The target is a DUF4440 domain-containing protein from Maritimibacter.

Target sequence: MTSLDDTPAAESLWAEEENFWLEGPDFYRAHMVPDAVMDFPEPTGLLKGEQVLNALENAPRWDSVSFFDRDVEKLGNKARLTYRAEGKRDGVAAYVAKCESVYVKSAGDWLLTCHKQVPLER

Starting minibinder: MTAEELIKKLKRLLRFFLFKDHNAPFALALIAKYLQSKAKGISPEKTRFFKELFRRHIKEFERKERERQ

Backbone model:
């Protein structure tokens, strides 16, 4: 297990993770595996594959996001990111969550396979 | 659905926004997608998905309202 938080590969993963918060369904389709699992808090719940893309159609995205307590664990062709996110959008309260994402490297690209958010109160 | 039922649902959605719930914009997008997919008639599965997910968000908002009392 190797921490690579300050390598070009690690920063590429963090940039990709940020884009999952900021971008829409075209980015998701290009950067997740077809059967990716997104475990969102209630009431959204667990979404898989095409359900993720359907939920994002014309959905508002975050105006900005900040990641804290970032950690990357790489083992072979997999990478596990853990972090605390703070998402902001005009007209609504800031959203804070503890998050985990797992990527797999396939044909030179890192593709998201699993994502989980656990909201932190307030 | 009657006009009275629609007005009641819209009032609930407005309160959702007034409390600045972070899910409010997403819930609005879901109902808009439901209406669009129903009007186009292209995919019954997507229409049911949008409807069901929107209903979950309204139920959770109503649960939060009850707990505030």
């Amino acid at each position: 297990m190797t921490s690579l938080d300050d390598t070009p590969a690690a920063e590429s993963l963090w940039a990709e993770e940020e884009n999952f918060w900021l971008e829409g369904p075209d980015f998701y389709r290009a950067h997740m595996v077809p059967d990716a699992v997104m475990d969102f808090p209630e009431p959204t719940g667990l979404l898989k594959g095409e359900q993720v893309l359907n939920a994002l159609e014309n959905a508002p995205r975050w105006d900005s996001v900040s990641f804290f307590d970032r950690d990357v664990e790489k083992l072979g062709n997999k990478a596990r990111l853990t972090y605390r996110a703070e998402g902001k959008r005009d007209g609504v309260a800031a959203y804070v969550a503890k998050c985990e994402s797992v990527y797999v490297k396939s044909a030179g690209d890192w593709l998201l396979t699993c994502h989980k958010q656990v909201p932190l109160e307030r | 659905m009657t006009a009275e039922e629609l007005i009641k649902k819209l009032k609930r959605l407005l309160r959702f926004f007034l409390f600045k719930d972070h899910n409010a914009p997403f819930a609005l997008a879901l109902i808009a997608k439901y209406l669009q997919s129903k009007a186009k008639g292209i995919s019954p599965e997507k229409t049911r998905f949008f409807k069901e997910l929107f209903r979950r968000h309204i139920k959770e908002f109503e649960r939060k309202e009850r707990e505030r009392q």

All structures, and all effects of edits on binding, are computed rather than measured.

## Round 1: Ala29Gly

Ala29, in the binder's second helix, only grazes target Asn58, Ala59 and Pro60. With glycine there, predicted affinity is about the same, and the starting design remains the best design so far. The variant cannot be placed reliably on the target, but the methyl group seems to contribute little.

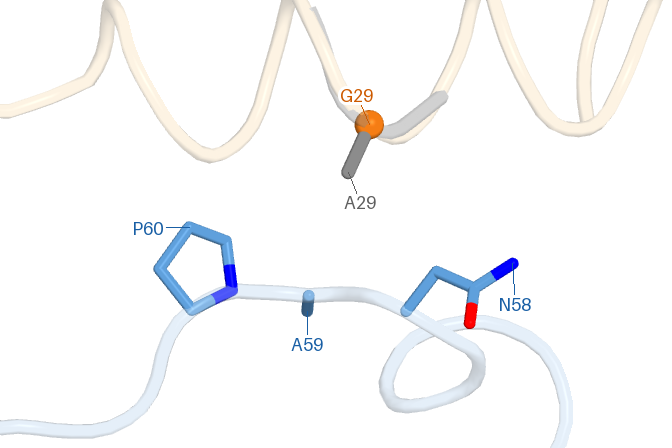
Ala29Gly beside target Asn58, Ala59 and Pro60, with the old side chain in gray, the new in orange and target residues in blue. Dashes in these pictures mark polar contacts in a single prediction; a bond that most other predictions lack is treated as absent in the text.

## Round 2: His22Phe+Leu53Asn

Binder His22 makes a backbone hydrogen bond to target Arg89 and rests against target Tyr95, while Leu53, in the binder's third helix, meets target Thr44. Predicted affinity is lower for the pair. Losing either histidine's polar ring or leucine's nonpolar contact could be responsible.

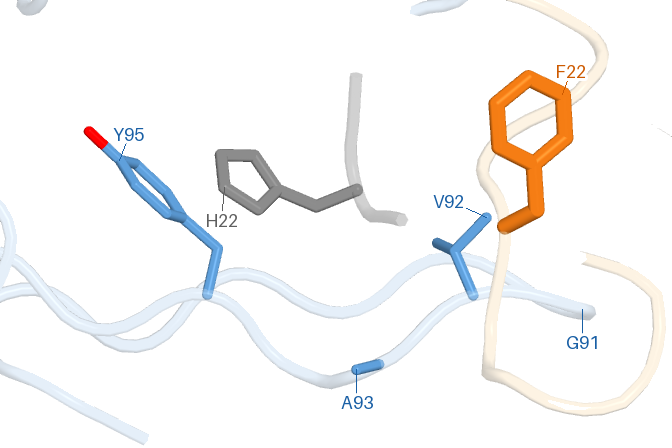
His22Phe laid onto the earlier pose, with target Gly91, Val92, Ala93 and Tyr95.

## Round 3: Asp21Met+Gln36Gly

Binder loop residue Asp21 brushes target Val92, and binder Gln36 just reaches target Asn58. Together the edits lower predicted affinity. Such faint contacts do not explain the loss, though glycine may destabilize the second helix.

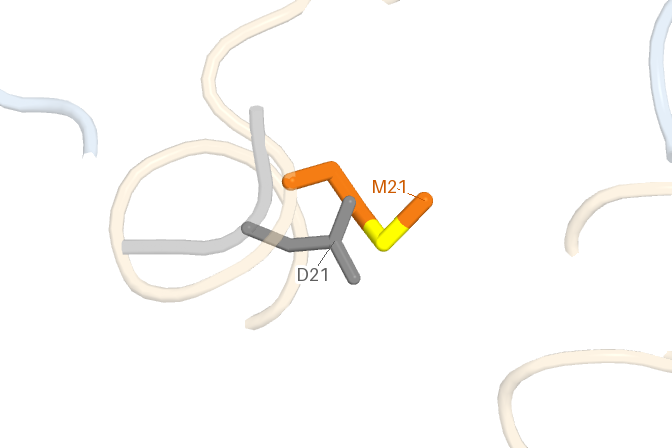
Asp21Met on the earlier pose, with no target residue near enough to draw.

## Round 4: Pro25Phe

Pro25, early in the binder's second helix, sits against target Pro60, Arg89 and Val92. Phenylalanine gives lower predicted affinity. No dependable bound structure emerges, but the ring may be too bulky for this spot among the target's loops.

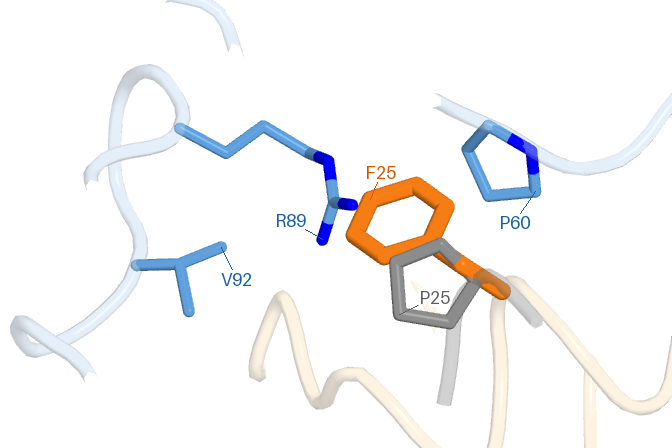
Pro25Phe with target Pro60, Arg89 and Val92.

## Round 5: Phe26Tyr+Lys46His

Binder Phe26 lies on target Ala55 and Ala59. Binder Lys46 touches target Asn54 and forms a salt bridge with target Glu57. The variant comes out lower in predicted affinity. A hydroxyl may be unwelcome beside two alanines, or the shorter, mostly neutral histidine may be a poor substitute for lysine.

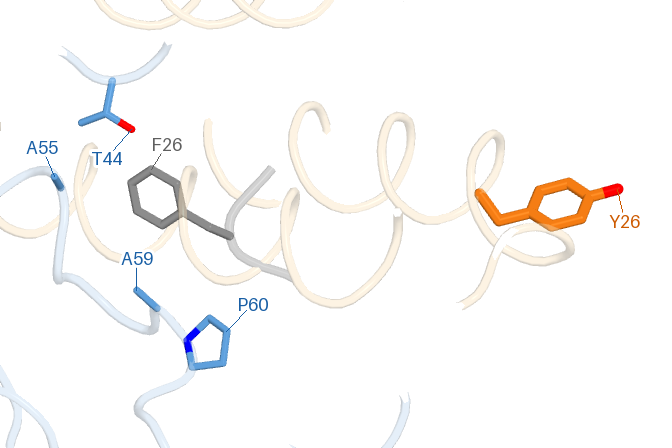
Phe26Tyr overlaid on the earlier pose, with target Thr44, Ala55, Ala59 and Pro60.

## Round 6: Lys33Tyr+Phe49Arg

Binder Lys33 contacts target Glu57 and Asn58, pairing its charge with the former. Binder Phe49 covers target Leu47, Gln51, Asn54 and Ala55. Replacing both lowers predicted affinity. Charged arginine plausibly fits this partly nonpolar patch badly, although the two effects cannot be separated.

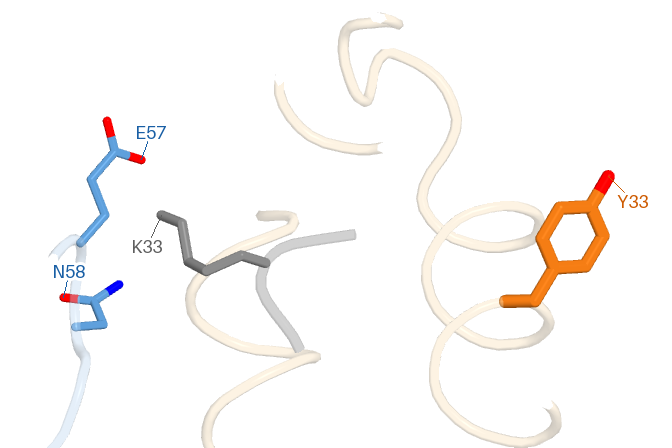
Lys33Tyr on the earlier pose, beside target Glu57 and Asn58.

## Round 7: Phe49His

This edit changes only the binder ring that covers target Leu47, Gln51, Asn54 and Ala55. Predicted affinity is lower. Histidine is smaller and more polar than phenylalanine, which suggests that the patch needs a hydrophobic ring.

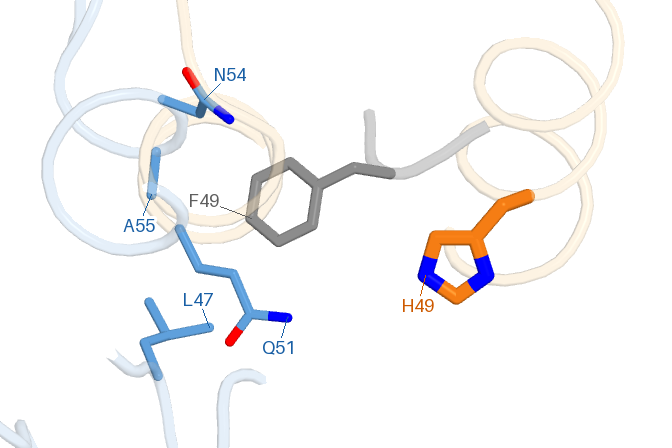
Phe49His laid onto the earlier pose, with target Leu47, Gln51, Asn54 and Ala55.

## Round 8: Phe26Tyr+His57Phe

Binder Phe26 contacts target Ala55 and Ala59, while binder His57 leans on target Pro43 and hydrogen-bonds to target Thr44. The result is lower predicted affinity. Both pairs containing Phe26Tyr lose ground, which casts suspicion on the hydroxyl without isolating it.

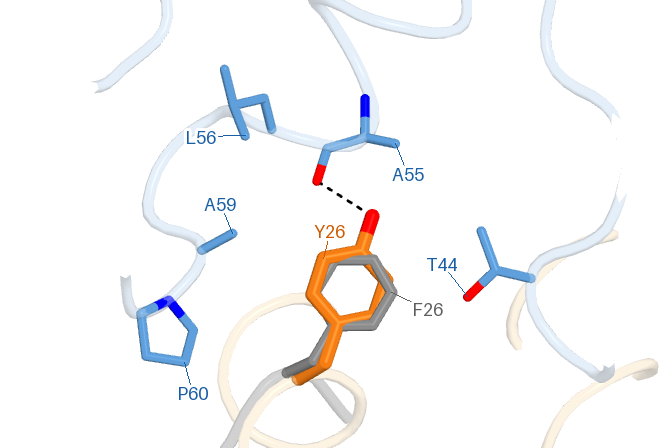
Phe26Tyr among target Thr44, Ala55, Leu56, Ala59 and Pro60.

## Round 9: Gln36Gly+His57Glu

Binder Gln36 skims target Asn58, and binder His57 engages target Pro43 and Thr44. Predicted affinity drops with these edits. Glycine may loosen the helix, or glutamate may lack the flat surface that a ring offers to proline.

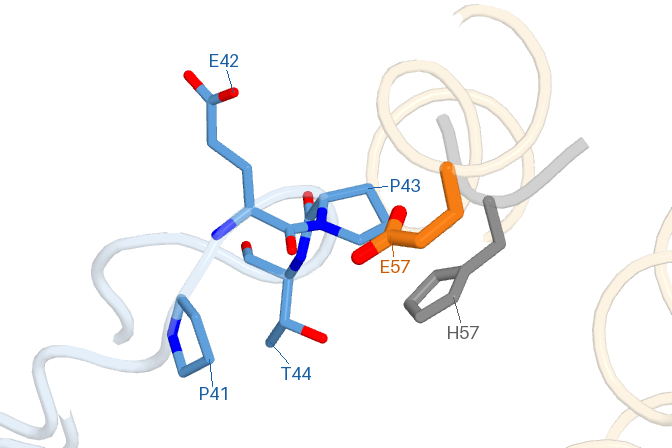
His57Glu on the earlier pose, with target Pro41, Glu42, Pro43 and Thr44.

## Round 10: Ala29Met+Phe50Thr

Binder Ala29 lightly touches the target loop from Asn58 to Pro60, and binder Phe50 rests on target Asn54. This pair has lower predicted affinity, so the starting design is still the best design so far. Methionine could crowd the loop, while threonine offers less surface and suits a helix less well.

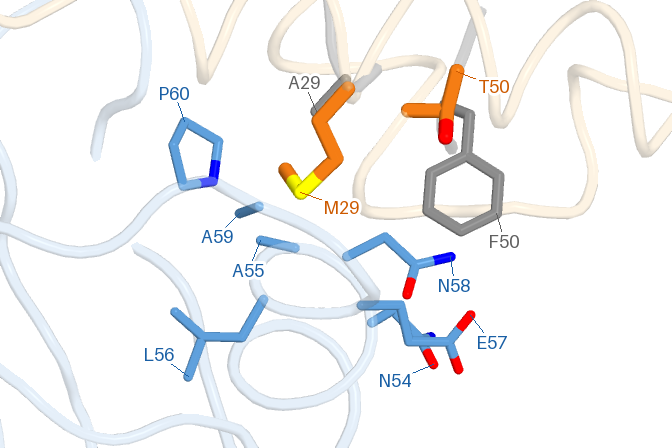
Ala29Met+Phe50Thr overlaid on the earlier pose, with target Asn54 through Pro60.

## Round 11: Pro25Asp

Aspartate replaces the binder proline that sits against target Pro60, Arg89 and Val92. Predicted affinity is higher, and the edit is carried forward.

Asp25 keeps the contact with target Pro60 and adds a salt bridge to target Arg89. Nearby, binder His22 gives up target Tyr95 for Pro60 and Trp62, and exchanges its backbone hydrogen bond to Arg89 for another hydrogen bond to the same residue. The likely reason for the gain is that a short acidic side chain can pair with the arginine's charge, as neither proline nor phenylalanine can.

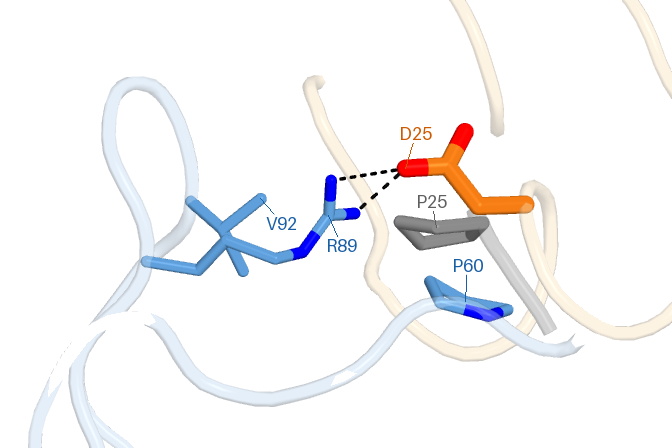
Pro25Asp with target Pro60, Arg89 and Val92.

## Round 12: Ala32Lys

Ala32, in the binder's second helix, has no lasting contact with the target. Lysine lowers predicted affinity relative to the best design so far, which now carries Asp25. No contact accounts for this, though a positive charge next to binder Lys33 may be unfavorable.

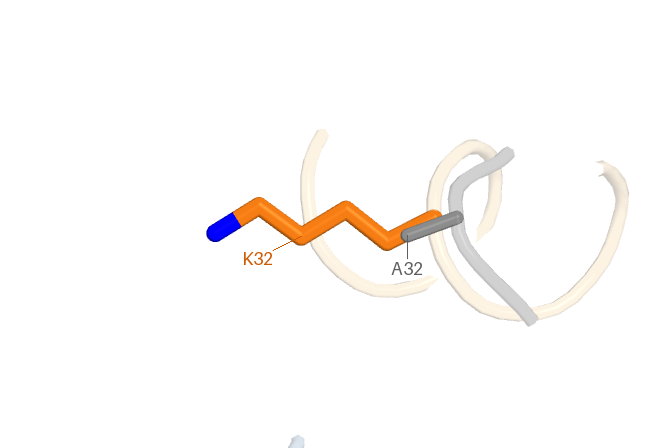
Ala32Lys, with no target residue close enough to show.

## Round 13: Lys20Ile+Asp25Glu

Binder loop residue Lys20 touches target Gly91, while binder Asp25 meets target Pro60 and pairs with target Arg89. Predicted affinity is far lower. Glutamate keeps the charge, but its extra length may spoil the salt bridge's geometry. The isoleucine could also be to blame, and the modelled placement is too uncertain to decide.

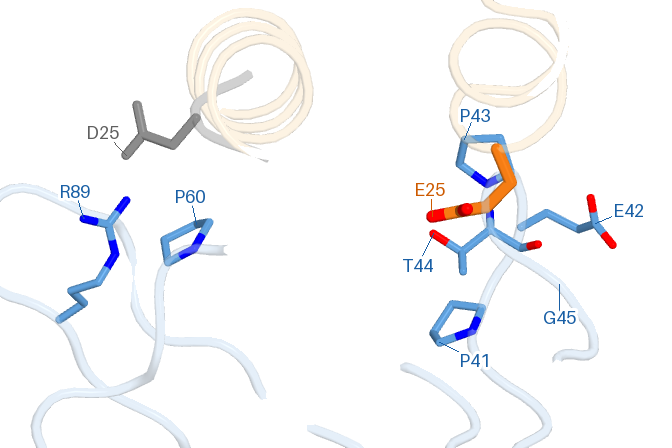
Asp25Glu on the earlier pose, with target Pro41 through Gly45, Pro60 and Arg89.

## Round 14: Phe49Tyr

The edit adds a hydroxyl to the binder ring lying over target Leu47, Gln51, Asn54 and Ala55. Predicted affinity falls sharply. The hydroxyl may clash or be buried without a partner. Arginine, histidine and tyrosine are all more polar than phenylalanine, and every variant carrying one here fares worse.

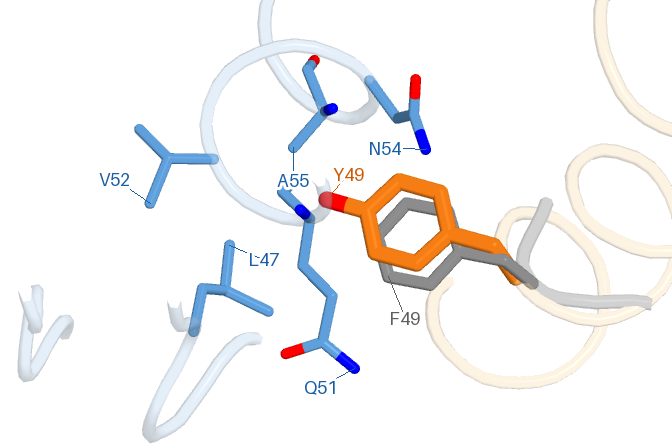
Phe49Tyr laid onto the earlier pose, with target Leu47, Gln51, Val52, Asn54 and Ala55.

## Round 15: Ser37Ala

Ser37, in the binder's second helix, does not consistently touch the target. With alanine, predicted affinity is lower, a result the contacts leave unexplained. Pro25Asp remains the only edit kept.

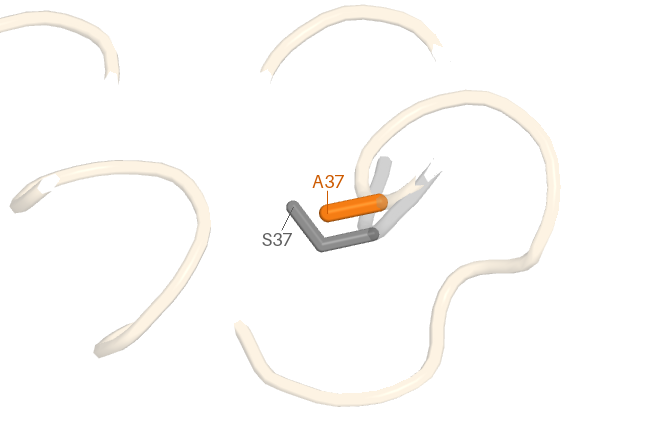
Ser37Ala, with no target residue within drawing range.

## Round 16: Ala32Lys+Lys33Thr

Binder Ala32 has no regular target partner, while binder Lys33 lies against target Glu57 and Asn58 and forms a salt bridge with Glu57. Predicted affinity is far higher, and both edits join the best design so far.

Lys32 now rests on target Asn58, while Thr33 hydrogen-bonds to that asparagine and touches target Glu57. Binder Gln36 also gains a hydrogen bond to Asn58, and binder Leu30 reaches target Ala55. In exchange, the salt bridges from binder positions 33 and 46 to Glu57 disappear, binder Phe26 leaves target Pro60, and binder Phe49 leaves Ala55.

Surrounding Asn58, whose amide can both donate and accept hydrogen bonds, apparently outweighs these losses. Since Ala32Lys alone is unfavorable, the gain comes either from threonine or from the combination.

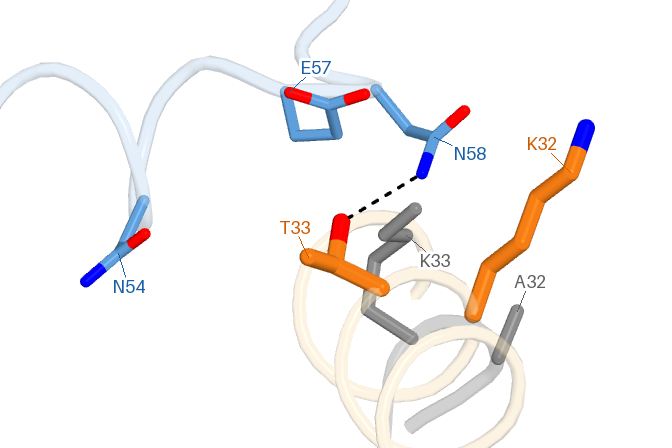
Ala32Lys+Lys33Thr with target Asn54, Glu57 and Asn58.

## Round 17: Ala29Gly+His57Phe

In the best design so far, binder Ala29 sits against target Asn58 and binder His57 against target Pro43. The pair raises predicted affinity and is kept.

Phe57 covers target Pro43 and Thr44, and Gly29 only grazes Asn58. Binder Asn23 gains contact with Pro43, and binder Asp25 and Phe26 settle onto target Pro60. Glycine may let the helix approach more closely while phenylalanine supplies a broader nonpolar face. Neither gets sole credit: on the starting design, Ala29Gly is neutral and His57Phe belongs to a losing pair.

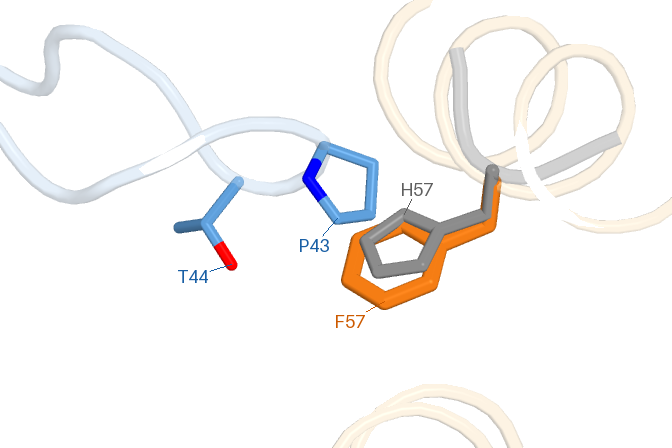
His57Phe with target Pro43 and Thr44.

## The resulting design

The best design overall carries Pro25Asp+Ala29Gly+Ala32Lys+Lys33Thr+His57Phe. Its predicted affinity is far higher than that of the start, and its interface is modelled with confidence.

Final sequence: MTAEELIKKLKRLLRFFLFKDHNADFALGLIKTYLQSKAKGISPEKTRFFKELFRRFIKEFERKERERQ

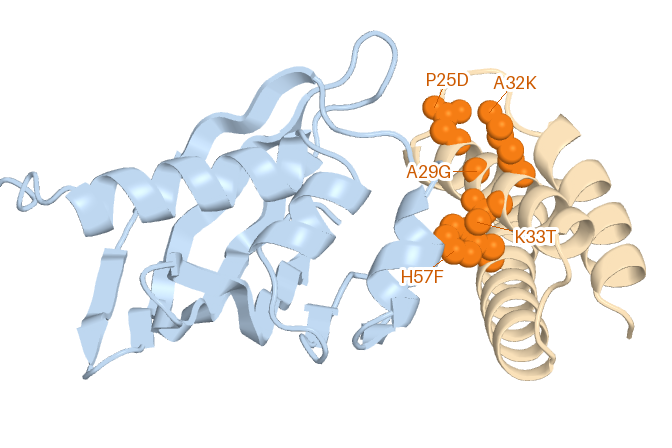
The final complex, with the target in pale blue, the binder in pale orange and side chains that differ from the start as orange spheres.

## What this target wants

The predictions favor short polar side chains at two sites. Binder Asp25 pairs with target Arg89, supported by binder His22. Binder Thr33 and Gln36 hydrogen-bond to target Asn58, with binder Lys32 alongside.

They also favor nonpolar rings. The clearest case is binder Phe49, over target Leu47, Gln51 and Asn54. Evidence from paired edits supports binder Phe26 on target Ala55, Ala59 and Pro60, binder Phe50 on target Asn54, and binder Phe57 on target Pro43 and Thr44, together with a very small residue at binder position 29.

In the binder, the predictions argue against polar replacements for Phe49, a bulky ring at 25, alanine at 37, and Lys32 while Lys33 remains. Glutamate at 25 or 57, tyrosine at 26, methionine at 29 and glycine at 36 also look unpromising, though each is seen only alongside another edit.